The binder covers a mixed surface on CTP:molybdopterin cytidylyltransferase from Euzebya, where exposed helices border strands and short loops. Apolar patches lie close to both acidic and basic side chains, so a binder must fill some areas and match charge in others. The target sequence shown may be one domain of the protein.

Target sequence: MSAPGIRDVAGVVLAAGAGRRMGGPKALVELGGTPLVVMATRALVEGGCAPVGVVTGSAGDRVAGVLVNDAVGRGATIVPNDRWEEGQATSVAVGLSWAAGRGVGGVLLHLVDLPGVGPAAVARLLRAREEAHPGVQAWVATYGGHPRNPVLLAADAFEDVMAGLAGDRGARGWLDTHPEVVQHVACDDVAVPDDLDTPDDLDTWTRSTHEEIRR

The starting binder is a 92-residue minibinder whose first two helices, with the loop between them, make the contacts.

Starting binder sequence: MSEEELERRKRRKQVKDAFKAYAKSLIENAEKLKEALKKHGLSEEELREIPERQVDDFKGMLDYGIPGDDEPEYKREMLKKFAEIFGVELED

In the starting model, the first binder helix ran across several target regions. Near one end, binder Arg11 formed a salt bridge with target Asp160, and binder Val15 and Phe19 lay against target Met162. Further along, binder Tyr22, Leu26 and Leu33 covered target Val79, Pro80 and Ile78, while binder Ser25 and Asn29 hydrogen-bonded to target Asp82. The loop placed binder His40 over target Gly65, Val68 and Asn69. On the second helix, binder Glu46 paired with target Arg74, and binder Asp57 engaged target Thr77, Trp98 and Arg102.

Structures and binding changes alike were computed, by a model that judged predicted interfaces; nothing was measured, and whether any design binds is unknown. Each mutant was compared with the template, the most favorable design up to that point, and replaced it only if it was computed to be better.

## Mutant 1: p.Gln14Ala and p.Asp70Glu

Binder Gln14, on the first helix, only grazed target Ala163. Binder Asp70, in a loop, had no lasting contact with the target. The mutant was computed to be neutral, and the template was kept. Neither new side chain made a steady contact, although neighboring binder Val15 now reached target Ala163. The small change in contacts probably explains the small effect.

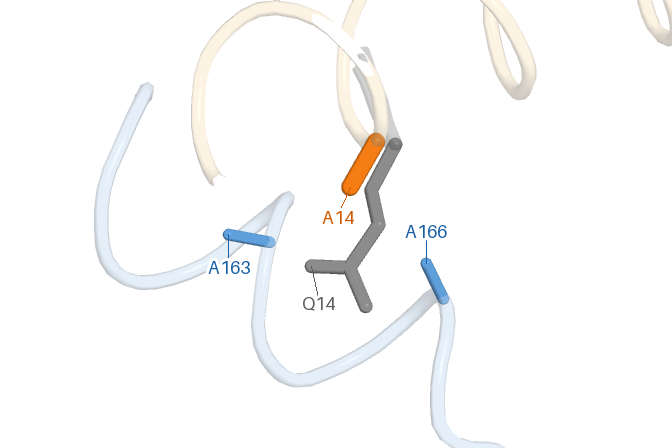
Close-up of p.Gln14Ala (old side chain gray, new one orange, target residues blue), with target Ala163 and Ala166 drawn. In every panel, a dashed line is a polar contact in that particular model; only those that persist from model to model count as bonds in the text.

## Mutant 2: p.Leu33Ile and p.Leu37Phe

Both mutations lay on the first helix. Binder Leu33 covered target Ile78 and Pro80, and binder Leu37 made slight contact with target Val68 and Ile78. Together the mutations were computed to be unfavorable, so the template stayed unchanged. The mutant's complex was not predicted confidently enough for its contacts to be read. Both replacements were apolar, so a change of shape may have mattered more than polarity, but the pair does not show which position was responsible.

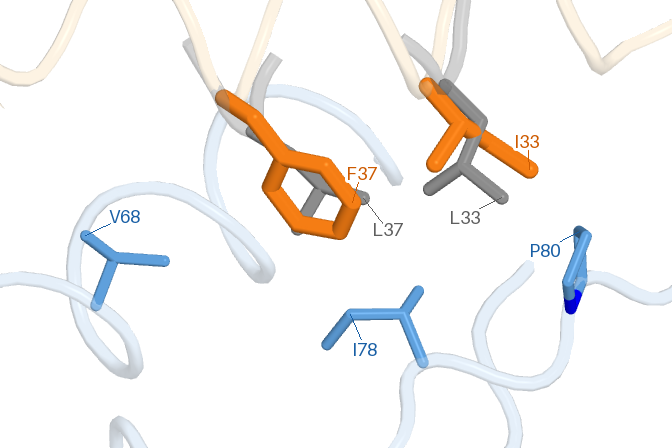
Close-up of p.Leu37Phe and p.Leu33Ile, with target Val68, Ile78 and Pro80 drawn.

## Mutant 3: p.Arg53Leu

Binder Arg53, on the second helix, used its side chain to hydrogen-bond to the backbone of target Arg74 and also rested on target Gly75. Its replacement by leucine was computed to be strongly unfavorable, and the template was retained. No reliable placement was obtained for the new side chain. Leucine cannot form the hydrogen bond that arginine made, which is a likely reason for the loss.

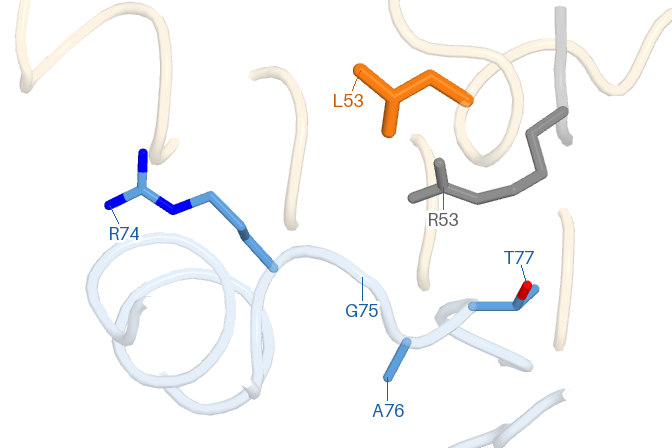
Close-up of p.Arg53Leu, with the mutant laid onto the earlier design's pose and target Arg74, Gly75, Ala76 and Thr77 drawn.

## Mutant 4: p.Arg12Glu

Binder Arg12 sat on the first helix, where it came only loosely near target Glu159. The mutation reversed its charge. This was computed to be unfavorable, and the template did not change. The new contacts could not be read with confidence, but a second acidic group near target Glu159 would be expected to repel it.

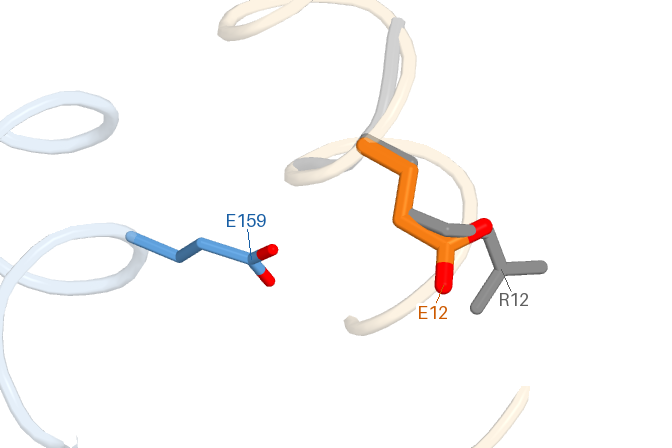
Close-up of p.Arg12Glu, with target Glu159 drawn.

## Mutant 5: p.Leu37Ala

This mutation shortened binder Leu37, which lightly touched target Val68 and Ile78 from the first helix. Despite those modest contacts, the mutant was computed to be strongly unfavorable and was not carried forward. Its interface was too uncertain to interpret. Alanine offers less apolar bulk, which may be part of the reason, but the slight original contact does not fully account for so large an effect.

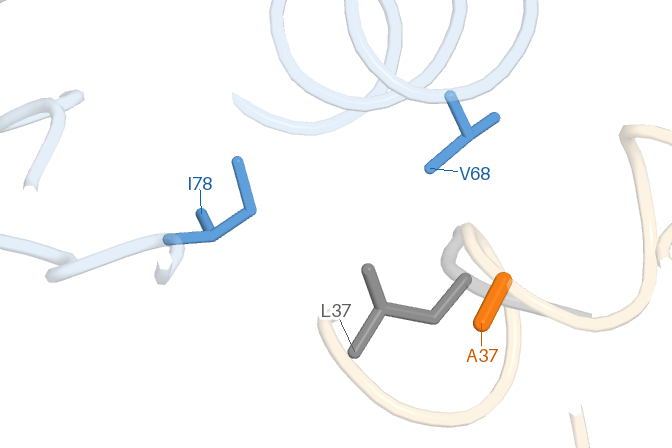
Close-up of p.Leu37Ala, with target Val68 and Ile78 drawn.

## Mutant 6: p.Tyr22Leu and p.Leu33Arg

Binder Tyr22 lay against target Val79 and Val94, and binder Leu33 covered target Ile78 and Pro80. Both belonged to the first helix. The double mutant was computed to be strongly unfavorable, leaving the template in place. The model gave no dependable contacts for either new residue. A charged arginine suits an apolar patch poorly, which may have contributed, but the share of each mutation remains unknown.

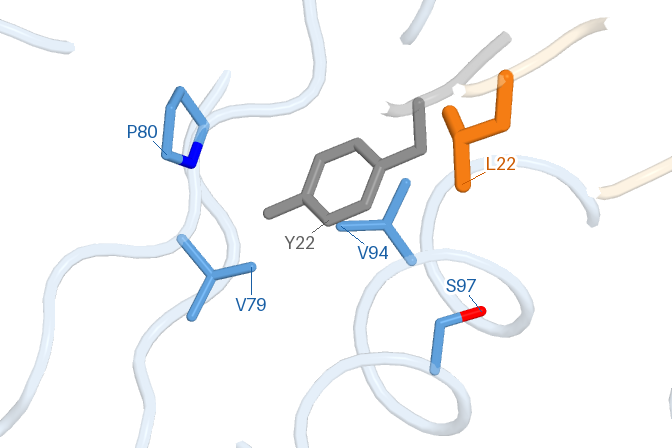
Close-up of p.Tyr22Leu, with target Val79, Pro80, Val94 and Ser97 drawn.

## Mutant 7: p.Gln54Ile

From the second helix, the side chain of binder Gln54 hydrogen-bonded to the backbone of target Ile78. Isoleucine at this position was computed to be unfavorable, and the template was kept. The replacement could not be placed confidently. Its side chain has no hydrogen-bonding group, so the loss of that polar contact is the probable reason.

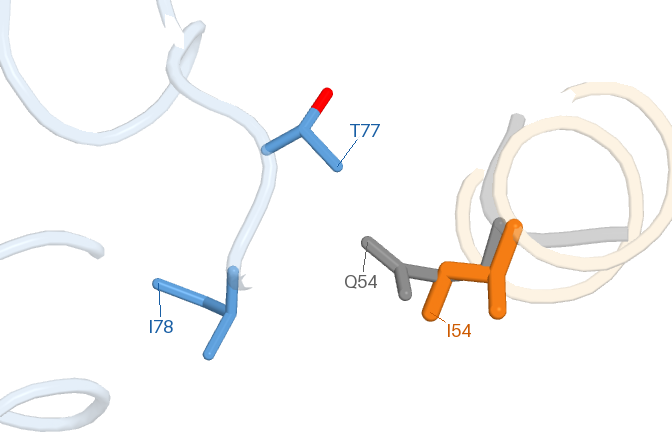
Close-up of p.Gln54Ile, with target Thr77 and Ile78 drawn.

## Mutant 8: p.Tyr64Ser

Binder Tyr64, on the second helix, rested on target Ala100. Its mutation to serine was computed to be strongly unfavorable, so the template again remained. No trustworthy contacts were available for the mutant. Serine lacks the broad aromatic ring of tyrosine, and losing that surface probably weakened the predicted interface.

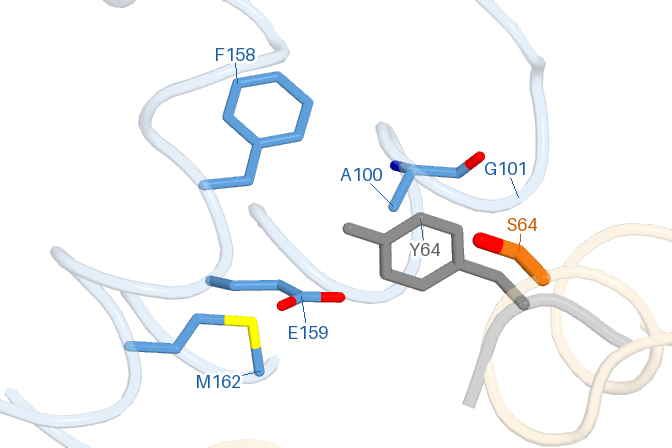
Close-up of p.Tyr64Ser, with target Ala100, Gly101, Phe158, Glu159 and Met162 drawn.

## Mutant 9: p.Tyr22Phe

The mutation removed only the hydroxyl group of binder Tyr22, whose side chain lay against target Val79 and Val94. The change was computed to be neutral, and the template was not replaced. Phenylalanine kept both contacts and also reached target Ser97. Retaining the aromatic ring was apparently enough to preserve the predicted binding.

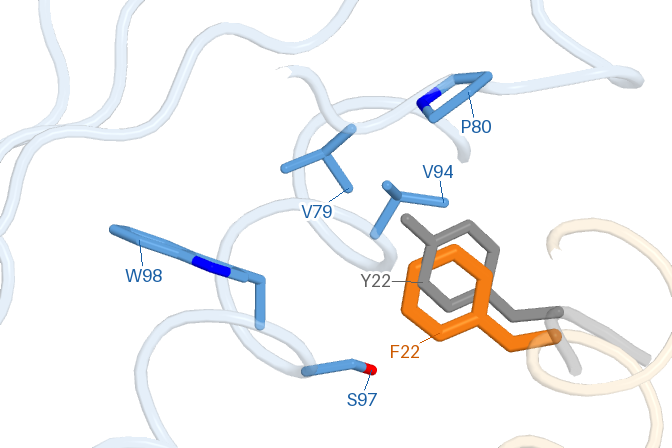
Close-up of p.Tyr22Phe, with target Val79, Pro80, Val94, Ser97 and Trp98 drawn.

## Mutant 10: p.Arg11Lys and p.His40Asn

Binder Arg11, on the first helix, formed a salt bridge with target Asp160 and rested on target Ala163. Binder His40, in the loop, covered target Gly65, Val68 and Asn69 and hydrogen-bonded to Asn69. The pair was computed to be favorable, and this mutant became the template. Lys11 kept the salt bridge and the Ala163 contact and added target Glu159, whereas Asn40 stayed only loosely near target Asn69. The positive charge at position 11 suits this acidic patch, but the improvement cannot be assigned to either mutation.

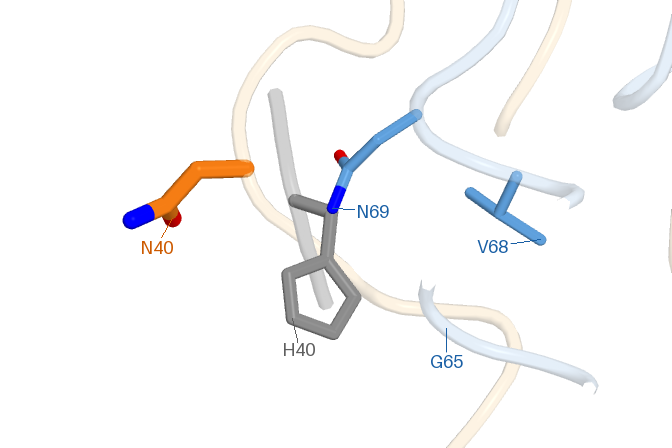
Close-up of p.His40Asn, with target Gly65, Val68 and Asn69 drawn.

## Mutant 11: p.Tyr64Ile

In the new template, binder Tyr64 touched target Met162 as well as Ala100. Replacing it with isoleucine was computed to be strongly unfavorable, and the template was unchanged. The mutant's contacts could not be determined reliably. Isoleucine is apolar but not aromatic, so together with the serine mutant this result suggests that the ring itself matters here.

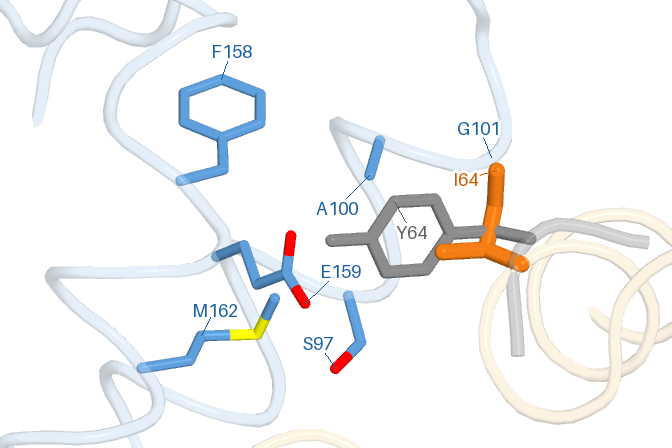
Close-up of p.Tyr64Ile, with target Ser97, Ala100, Gly101, Phe158, Glu159 and Met162 drawn.

## Mutant 12: p.Pro51Lys

Binder Pro51 lay within the second helix and had no steady contact with the target. Its mutation to lysine was computed to be strongly favorable, and the mutant became the template. Lys51 made no steady contact either. Elsewhere, binder Glu46 gained a close contact with target Arg74, while binder Leu33 lost its contact with target Pro80. These shifts do not explain the size of the effect; because proline fits poorly inside a helix, lysine may have helped by supporting the binder's own fold.

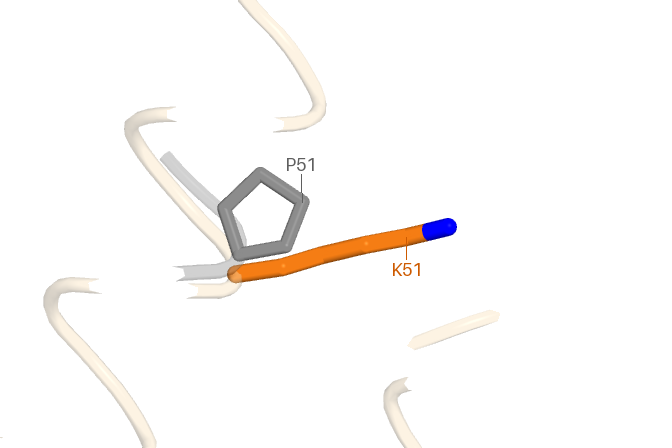
Close-up of p.Pro51Lys, with no target residue near enough to be drawn.

## Mutant 13: p.Arg8Tyr and p.Leu42Ser

Binder Arg8, on the first helix, had no lasting contact with the target, while binder Leu42, in the loop, rested on target Val68. The double mutant was computed to be unfavorable, and the template was retained. Tyr8 only brushed target Glu159, and Ser42 kept no more than a loose contact with target Val68. Binder Lys39 gained a salt bridge with target Asp61, but binder Asn40 lost its hydrogen bond to target Asn69. Serine's small polar side chain probably covers valine less well, although the effect of p.Arg8Tyr was not separated.

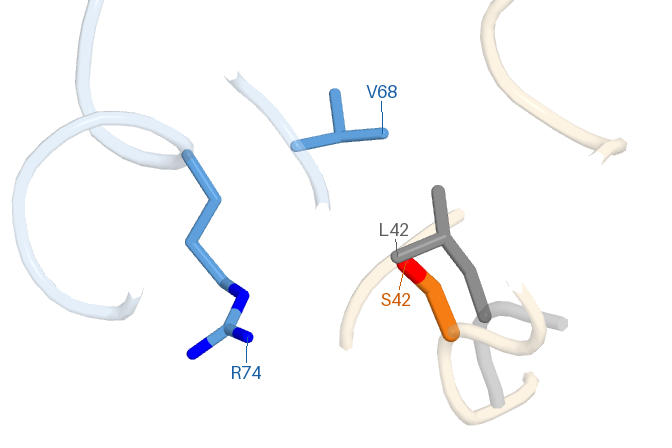
Close-up of p.Leu42Ser, with target Val68 and Arg74 drawn.

## Mutant 14: p.Val15Leu

In the current template, binder Val15 on the first helix lay against target Glu159. Lengthening it to leucine was computed to be neutral, so the template did not change. Leu15 kept that contact and reached target Met162, but binder Phe19 lost its own contact with Met162. The gain and the loss may have offset each other.

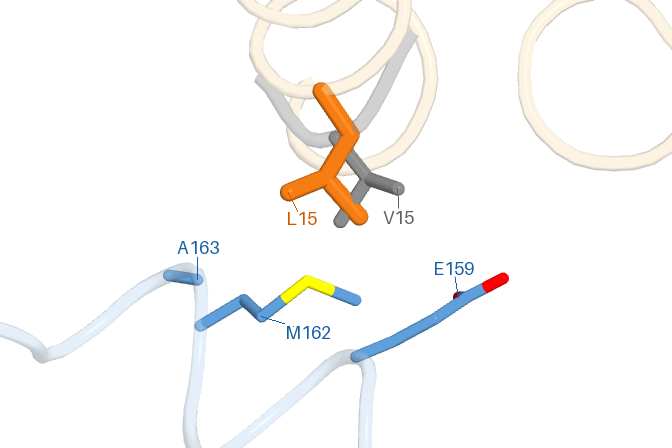
Close-up of p.Val15Leu, with target Glu159, Met162 and Ala163 drawn.

## Mutant 15: p.Phe19Ala

Binder Phe19, on the first helix, covered target Ser97 and Met162. Cutting it back to alanine was computed to be neutral, and the template was kept. Ala19 made no steady contact with the target. The lost contacts alone would suggest a cost, so they do not explain this result; the ring apparently contributed little to the predicted binding.

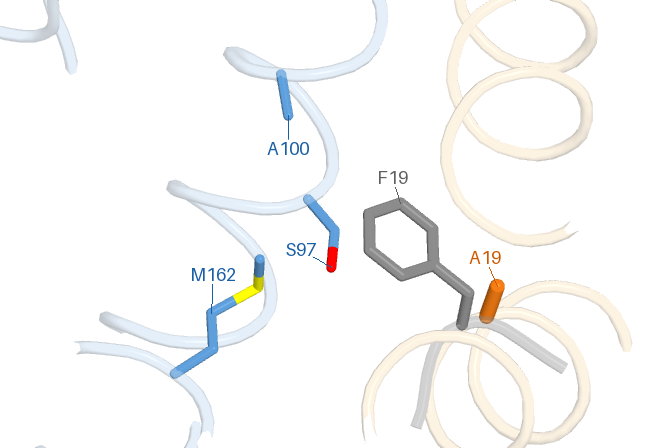
Close-up of p.Phe19Ala, with target Ser97, Ala100 and Met162 drawn.

## Mutant 16: p.Gly65Phe

Binder Gly65, on the second helix beside Tyr64, had no steady contact with the target. Its mutation to phenylalanine was computed to be favorable, and the mutant became the template. Phe65 lay against target Ser97 and Met162, replacing the contacts that binder Phe19 had made there. Binder Gln14 also contacted target Ala163 and hydrogen-bonded through its side chain to that residue's backbone, and binder Glu28 no longer sat near the like-charged target Asp82. The added aromatic surface is a likely reason for the gain.

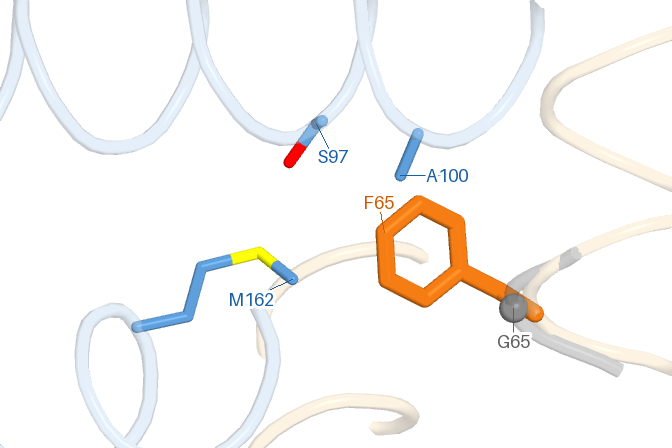
Close-up of p.Gly65Phe, with target Ser97, Ala100 and Met162 drawn.

## Final template

The last mutant was the best design overall, carrying p.Arg11Lys, p.His40Asn, p.Pro51Lys and p.Gly65Phe. It was computed to be strongly favorable relative to the starting binder, with a confidently predicted interface.

Final binder sequence: MSEEELERRKKRKQVKDAFKAYAKSLIENAEKLKEALKKNGLSEEELREIKERQVDDFKGMLDYFIPGDDEPEYKREMLKKFAEIFGVELED

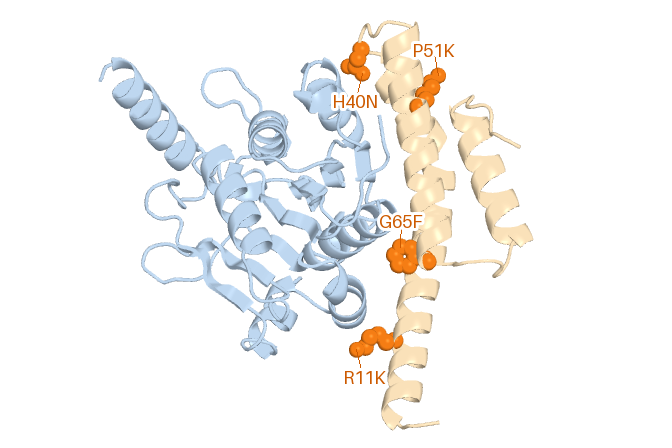
The whole final complex, with the target pale blue, the binder pale orange and the side chains that differ from the start shown as orange spheres.

## What this target wants from a binder

The predictions favor a basic first-helix end facing target Glu159 and Asp160. In the final model, binder Lys11 and Arg12 formed salt bridges there, and an acidic residue at position 12 is best avoided. Acidic binder residues suit the basic sites: Glu46 paired with target Arg74, and Asp57 with Arg102, although neither was varied.

Position 64 calls for an aromatic side chain, since both serine and isoleucine were strongly unfavorable. Position 22 accepted tyrosine or phenylalanine, and phenylalanine at position 65 is expected to help over target Ser97 and Met162. Positions 15 and 19 appeared more tolerant.

Binder Arg53 and Gln54 should keep side chains able to hydrogen-bond to the target's backbone; the apolar replacements tested were unfavorable. Leu37 should not be cut to alanine. Leucine also looks sensible at positions 33 and 42, but the evidence is weaker because those mutations were tested only in pairs.

Finally, residues away from the target deserve attention: replacing Pro51 within the second helix brought a large predicted gain without a direct contact.